User: The target is precorrin-6Y C5,15-methyltransferase (decarboxylating) subunit CbiT, from Tindallia.

Target sequence: MTKQEIRWIALAMLQIQPGMTALDLGCGSGSLTVEMARMTSPEKVYAMEHKKEALEVTRRNLERFRLTGVNLMEVRAEDRLQQLPALDRVFIGGSGGALEDILCQLTPKLKPDSRIVMTAVTLETIAQAKVLLQQEPFANLTILQTGITRYVRRVGYNMAQAENPVMIFGAETNFL

Starting minibinder: DDDEFVVIRIPASAYGLPPPDTGTFDLDDENFSAGPGFFELRLDLEDGEPTEEDKELLIRFIDAVLRAFSS

Predicted complex (target, then binder):
């Protein structure tokens, strides 16, 4: 599950700037999609989600924030990637077991100096991402283990609520 | 009951990649800390949500962590 803290860490790693084209793979309820659209512009943002109900939540959130023009696609992450424009920033929140296929299809769409950020919570996905993101055209692979503890204040003490660690991968493209 | 804070801790573990240079982490604010083998950020929340100041602190924190891992 993507908590608000993990969302903000991922956004900080993505470093989206005005004018950039961004992709949110598996956008869920659209919390990250909304922030991407604020950081660049709605028409530059592509969001993919196969669950119709989740994508409808995303649509309503975008309308609520008056973010008109986001490219919403009701598809699985491994479908229609070849139809995307060139991409500057990509977030992968879940691969559904299709990570290698996703990265293979994304690679032709990545601009020079693009960046991918992805989260992983299973040992299988972590191991696969480490191998795949060390291969061309990816460079500067960074793997962060994020430990998040929320403390809720009570009278005279703070109660800890620790989250399961989330692995966050960051990689850039190095086209010469 | 709105007095929440969150601590984000990132181990200086490299997972078989080159280890980070923790000496490059030099952020001068009470919300940041680094110890042997970790980087840490504290965010004081309002109504369970990060403030705009929290988001700025997080950006500075992650930028410094990424520099340490890339050095």
């Amino acid at each position: 599950m993507t908590k608000q803290e993990i969302r903000w860490i991922a956004l900080a790693m993505l470093q989206i700037q005005p004018g950039m084209t961004a992709l949110d793979l598996g956008c869920g309820s659209g919390s990250l999609t909304v922030e991407m659209a604020r950081m660049t512009s709605p028409e530059k943002v592509y969001a993919m989600e196969h669950k119709k109900e989740a994508l409808e939540v995303t649509r309503r959130n975008l309308e609520r924030f008056r973010l008109t023009g986001v490219n919403l696609m009701e598809v699985r992450a491994e479908d229609r990637l070849q139809q995307l424009p060139a991409l500057d920033r990509v977030f992968i929140g879940g691969s559904g077991g299709a990570l290698e296929d996703i990265l293979c299809q994304l690679t032709p769409k990545l601009k020079p100096d693009s960046r991918i950020v992805m989260t992983a919570v299973t040992l299988e996905t972590i191991a696969q991402a480490k191998v795949l993101l060390q291969q061309e055209p990816f460079a500067n692979l960074t793997i962060l283990q994020t430990g998040i503890t929320r403390y809720v204040r009570r009278v005279g003490y703070n109660m800890a609520q620790a989250e399961n660690p989330v692995m966050i991968f960051g990689a850039e493209t190095n086209f010469l | 009951d709105d007095d929440e804070f969150v601590v984000i801790r990132i181990p200086a573990s490299a997972y078989g990649l080159p280890p980070p240079d923790t000496g490059t982490f030099d952020l001068d604010d009470e919300n940041f800390s680094a110890g042997p083998g970790f980087f840490e950020l504290r965010l004081d929340l309002e109504d369970g949500e990060p403030t705009e100041e929290d988001k700025e602190l997080l950006i500075r924190f992650i930028d410094a962590v990424l520099r340490a891992f890339s050095s």

Model: All structures and outcomes discussed here are computed predictions, not laboratory measurements.

User: What happens if the binder's isoleucine 10, in its first strand, changes to methionine, along with phenylalanine 69 to leucine in its helix?

Model: This mutant is far less likely to bind, by the model. Met10 keeps target Leu144 but trades Thr146 for Ile9, while the smaller Leu69 loses target Thr142 and only grazes Leu144. Hydrogen bonds from binder Asp3 and Tyr15 also disappear. Both replacements are hydrophobic, so shape may be the problem, though neither can be blamed individually.

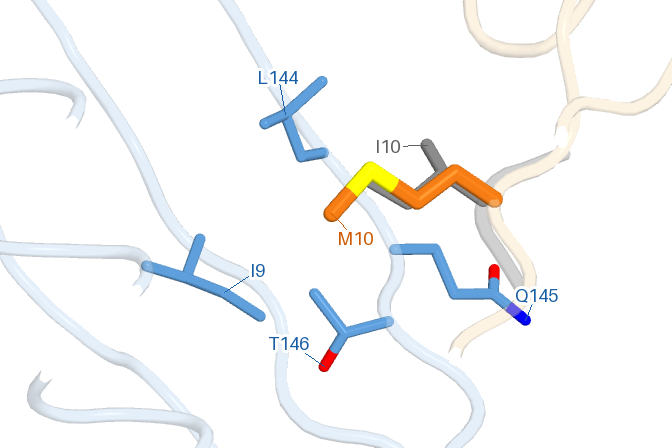
Isoleucine 10 to methionine near target Ile9, Leu144, Gln145 and Thr146, with the old side chain gray, the new one orange and target residues blue. Here and below, any dashes link polar atoms that lie close in one sampled model; the description keeps to bonds found in a majority of the models.

User: What about phenylalanine 5 to leucine in the strand, with aspartate 63 to glutamine in the helix?

Model: Predicted binding is essentially unchanged. Leu5 loses target Asn158 but keeps both packing and a backbone hydrogen bond with Tyr151, so a ring seems unnecessary. Either residue at 63 only brushes target Gln15.

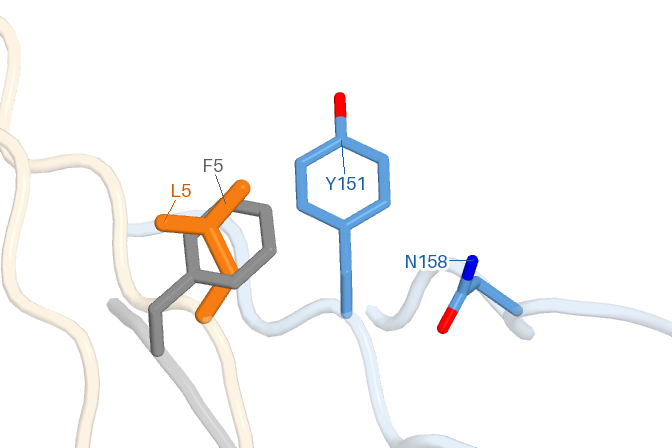
Phenylalanine 5 to leucine, beside target Tyr151 and Asn158.

User: And glutamate 49 to serine in a loop, with phenylalanine 69 to glutamate?

Model: The model finds binding about as likely as before. Position 49 gives up only a marginal contact with target Gln4. Glu69 loses the ring's packing against target Thr142 and Leu144, which suggests that packing is dispensable, although a new salt bridge between binder Lys55 and target Glu35 may compensate.

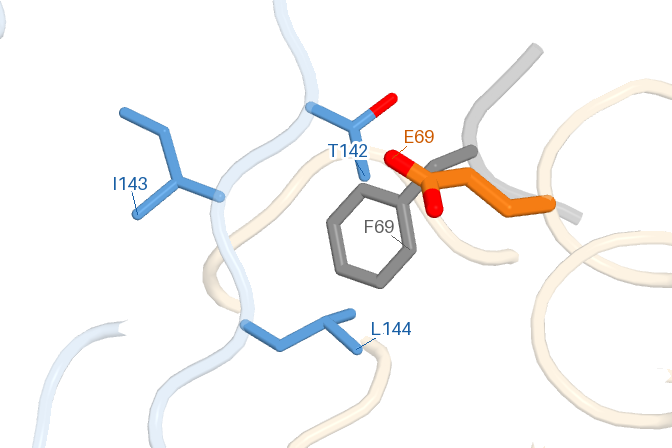
Phenylalanine 69 to glutamate, near target Thr142, Ile143 and Leu144.

User: How does leucine 66 to glutamate, in the helix, fare?

Model: It leaves predicted binding about level. Leu66 packs against target Met13 and Thr142, whereas the negatively charged Glu66 forms a salt bridge with target Arg115. The exchange appears even, and the starting design remains the parent sequence.

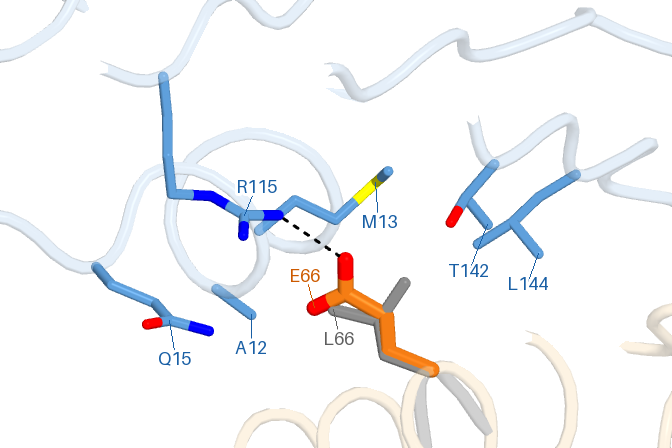
Leucine 66 to glutamate, with target residues including Met13, Arg115 and Thr142.

User: What about isoleucine 8 to glutamine in the strand, plus leucine 17 to phenylalanine in the following loop?

Model: The pair is predicted to diminish binding sharply. In the parent sequence, Ile8 rests against target Ile9, and Leu17 against Leu141 and Ile143. Added polarity or bulk could disturb these hydrophobic contacts, but the mutant cannot be placed reliably on the target, so the cause is uncertain.

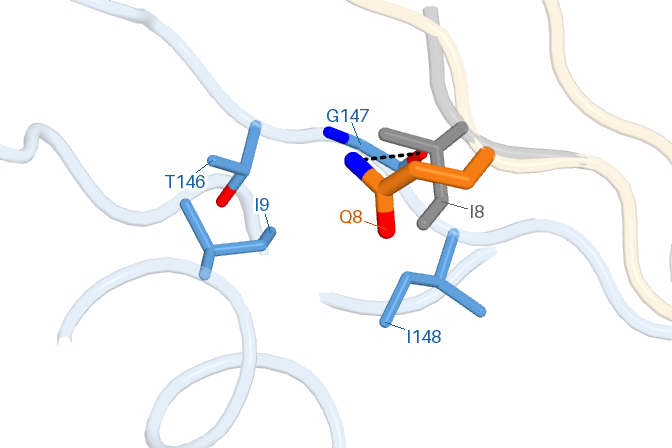
Isoleucine 8 to glutamine, near target Ile9, Thr146, Gly147 and Ile148.

User: In that same loop, what does tyrosine 15 to aspartate do?

Model: It makes the design less likely to bind, by the model. Tyr15 packs against target Ile143 and Met167 and hydrogen-bonds with Gln145 and Lys130. Asp15 holds none of these, and binder Leu17 loses its packing too. A short, charged side chain probably cannot anchor the loop on this hydrophobic patch.

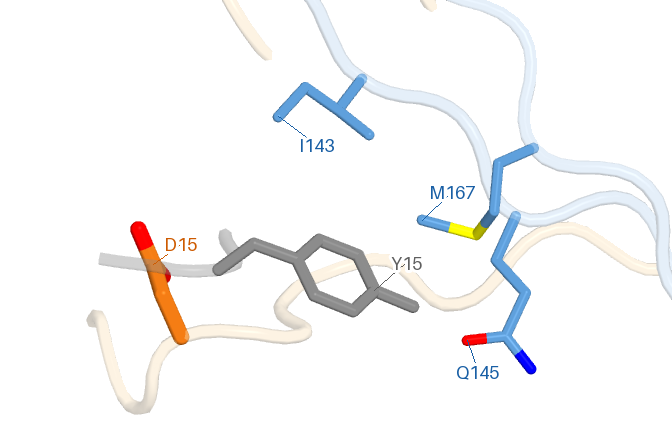
Tyrosine 15 to aspartate, beside target Ile143, Gln145 and Met167.

User: And leucine 45 to valine, in another loop?

Model: Predicted binding hardly moves. Both side chains merely skim target Arg150, so shortening this one has little contact to disrupt.

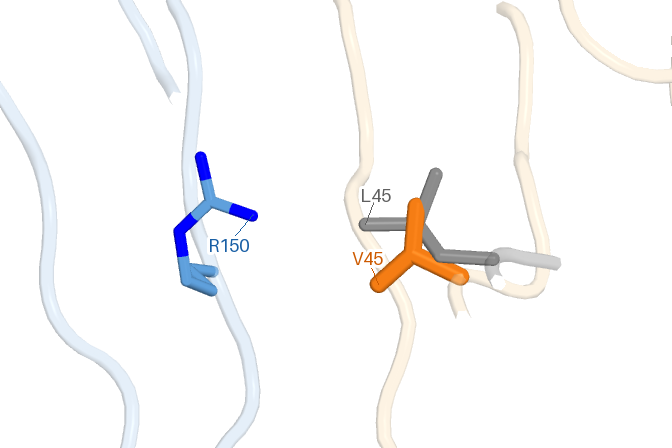
Leucine 45 to valine, near target Arg150.

User: What comes of proline 50 to histidine, in the loop before the helix?

Model: This mutation is predicted to boost binding. Pro50 has only faint contact with target Gln4 and Trp8, whereas His50 packs against Trp8 and Glu5 and hydrogen-bonds to Glu5. Its ring offers both a flat surface and a hydrogen-bond donor, which plausibly suits an aromatic residue next to an acidic one. This mutant becomes the parent sequence.

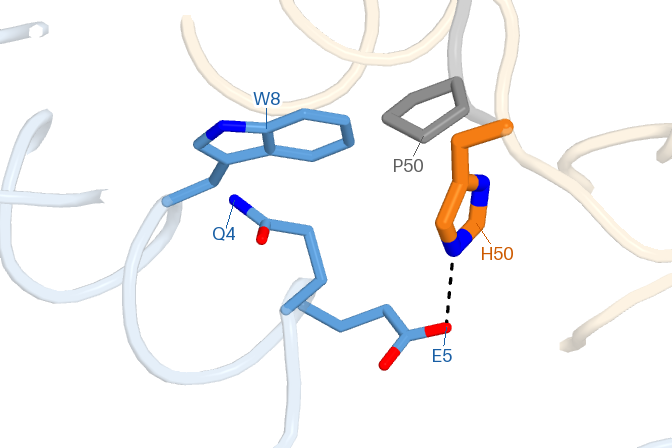
Proline 50 to histidine, beside target Gln4, Glu5 and Trp8.

User: On that parent sequence, what about phenylalanine 5 to methionine?

Model: The model sees no real change in the likelihood of binding. Met5 preserves the packing and backbone hydrogen bond with target Tyr151, as leucine does. The position seems to accept varied hydrophobic side chains.

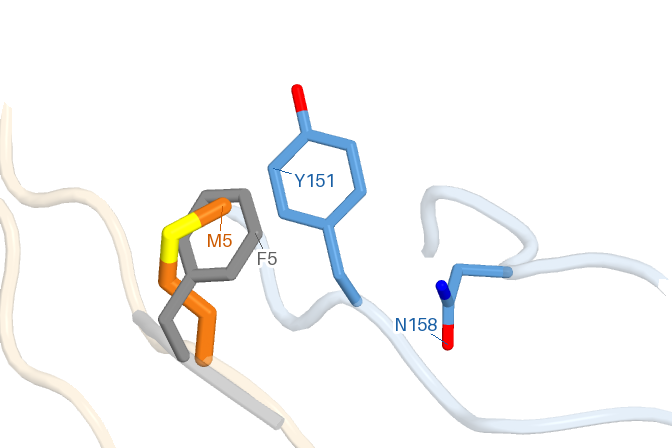
Phenylalanine 5 to methionine, beside target Tyr151 and Asn158.

User: And isoleucine 8 to glutamate, together with phenylalanine 69 to serine?

Model: Binding becomes much less likely, by the model. Ile8 packs against target Glu5 in this parent sequence, but Glu8 contacts Ile148 instead, perhaps repelled by the like charge. Ser69 loses an already slight contact with target Leu144. Both mutants with a polar residue at 8 fare badly, but each carries a second mutation, so the link is tentative.

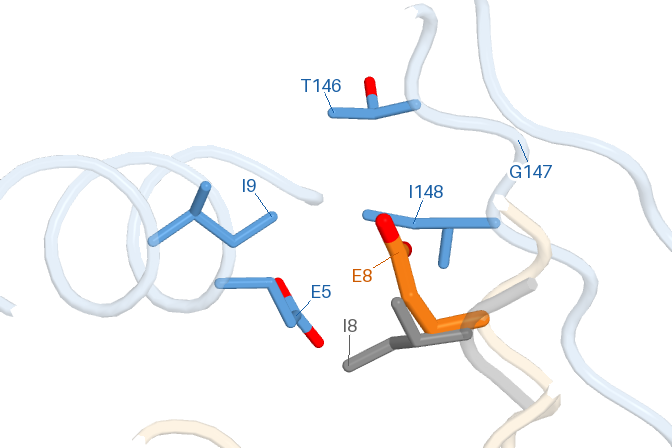
Isoleucine 8 to glutamate, with target residues including Glu5, Ile9 and Ile148.

User: What about lysine 55 to arginine combined with leucine 66 to glutamate, both in the helix?

Model: Together they are predicted to boost binding. Arg55 keeps lysine's packing on target Trp8 and salt bridge with Glu35, without the close approach to the like-charged Arg38. Glu66 pairs with target Arg115 while still packing against Met13. Better charge matching may explain the gain. Glu66 alone is neutral in the starting design and Arg55 is never tested alone, so the credit belongs to the pair. Both carry forward into the new parent sequence.

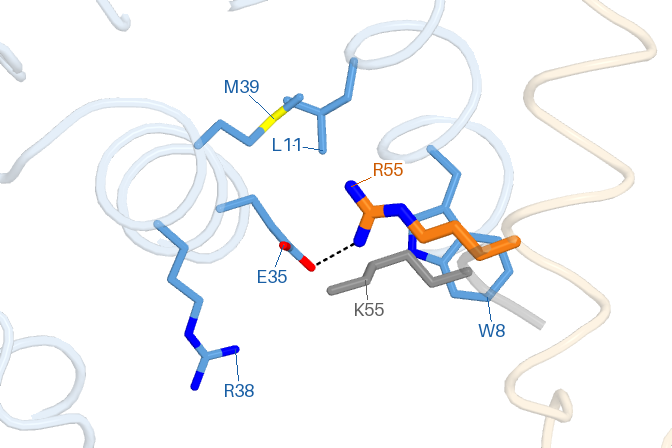
Lysine 55 to arginine, with target residues including Trp8, Glu35 and Arg38.

User: How does tyrosine 15 to phenylalanine compare?

Model: It is about equally likely to bind, by the model. Removing the hydroxyl costs the hydrogen bond to target Gln145, but the ring still packs against Ile143, Gln145 and Met167, and the backbone still bonds to Lys130. The ring appears to matter more than the hydroxyl.

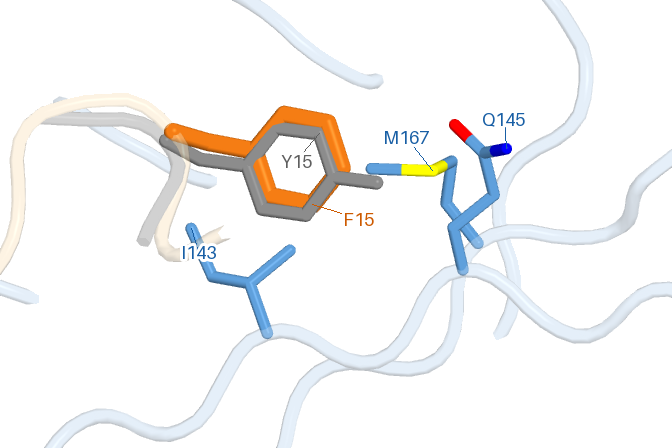
Tyrosine 15 to phenylalanine, beside target Ile143, Gln145 and Met167.

User: And aspartate 54 to asparagine, in the helix?

Model: The binding prediction stays much the same. Asp54 packs against target Trp8, and the similarly sized Asn54 touches it more lightly. Neither the charge nor that contact seems decisive.

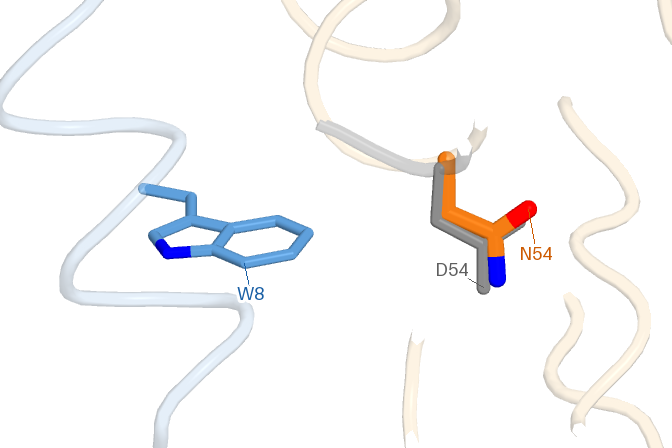
Aspartate 54 to asparagine, near target Trp8.

User: What about serine 71 to glutamine, at the binder's C-terminus?

Model: It has no appreciable effect on predicted binding. Neither polar side chain makes lasting contact with the target.

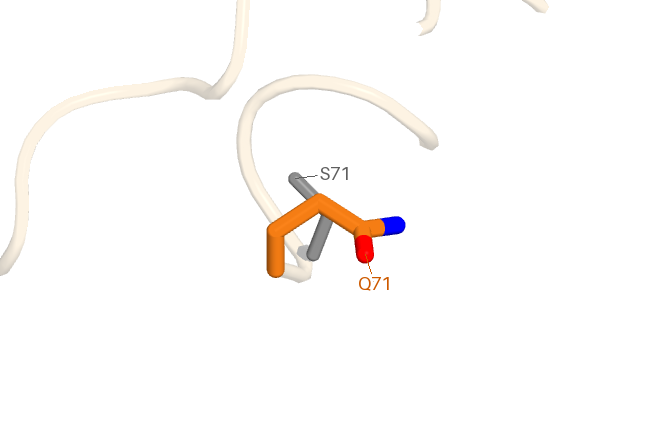
Serine 71 to glutamine, with no target residue close enough to draw.

User: What does tyrosine 15 to arginine do?

Model: The mutation is predicted to diminish binding. Arg15 retains the backbone hydrogen bond to target Lys130 but loses the packing against Ile143, Gln145 and Met167, along with the bond to Gln145. Taken with aspartate and phenylalanine, this suggests the patch prefers an aromatic ring to either charge.

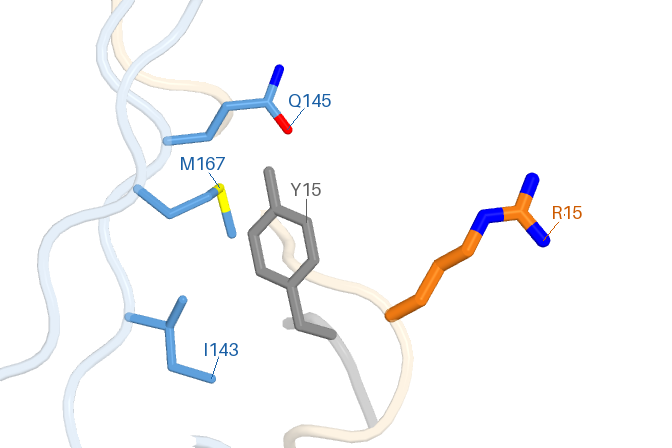
Tyrosine 15 to arginine, beside target Ile143, Gln145 and Met167.

User: And leucine 17 to glutamine, with histidine 50 to proline?

Model: By the model, this mutant is far less likely to bind. Gln17 still packs against target Ile143 and gains a hydrogen bond to its backbone, but loses Leu141. Pro50 keeps target Trp8 while giving up Gln4 and Glu5. The new hydrogen bond apparently cannot make up for these losses.

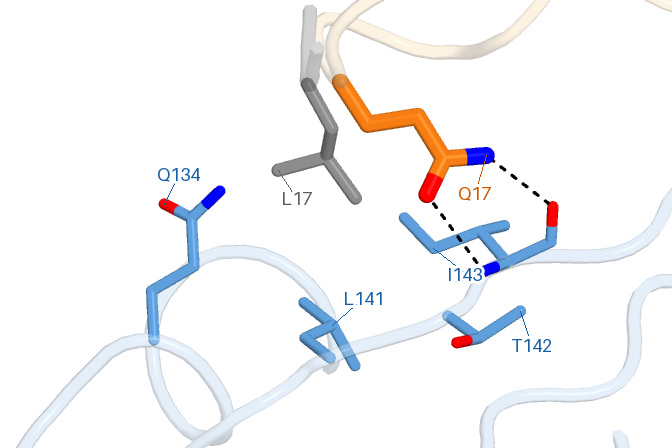
Leucine 17 to glutamine, near target Gln134, Leu141, Thr142 and Ile143.

User: What about histidine 50 to proline by itself?

Model: Predicted binding diminishes, though less than with the pair. Pro50 again contacts only target Trp8 and cannot donate a hydrogen bond to Glu5. This supports histidine's contribution and implies that Gln17 adds a cost of its own, probably by putting a polar group on a hydrophobic surface.

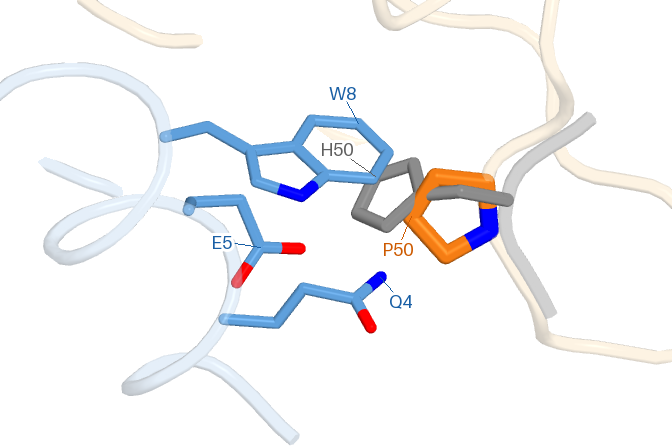
Histidine 50 to proline, beside target Gln4, Glu5 and Trp8.

User: Which design is best overall?

Model: It combines proline 50 to histidine, lysine 55 to arginine and leucine 66 to glutamate. By the model, it is far more likely to bind than the starting design, and its interface is predicted with confidence.

Final sequence: DDDEFVVIRIPASAYGLPPPDTGTFDLDDENFSAGPGFFELRLDLEDGEHTEEDRELLIRFIDAVERAFSS

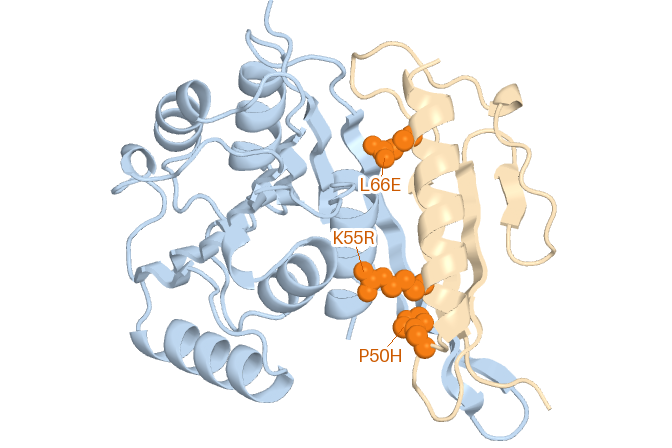
The final complex, with the target pale blue, the binder pale orange and the side chains that differ from the start as orange spheres.

User: What does this target want from a binder?

Model: The predictions favor a strand whose backbone, at binder positions 5, 7 and 9, pairs with target Tyr151, Thr149 and Gly147. Position 5 accepts several hydrophobic side chains, while isoleucine looks safest at 8 and 10, though the evidence there comes from paired mutations. The following loop favors an aromatic ring at 15 and leucine at 17, covering the patch around target Ile143.

Histidine is preferred at binder position 50, against target Glu5 and Trp8. In the helix, Leu58, Ile62 and Val65, never mutated here, supply hydrophobic packing on target Trp8, Ile9, Ala12 and Leu144. Arg55 and Glu66 are favored together, opposite target Glu35 and Arg115. Binder positions 45, 49, 54, 63 and 71 tolerate the changes tried. The predictions argue against charge at 15, proline at 50 and, more tentatively, polar side chains at 8 and 17.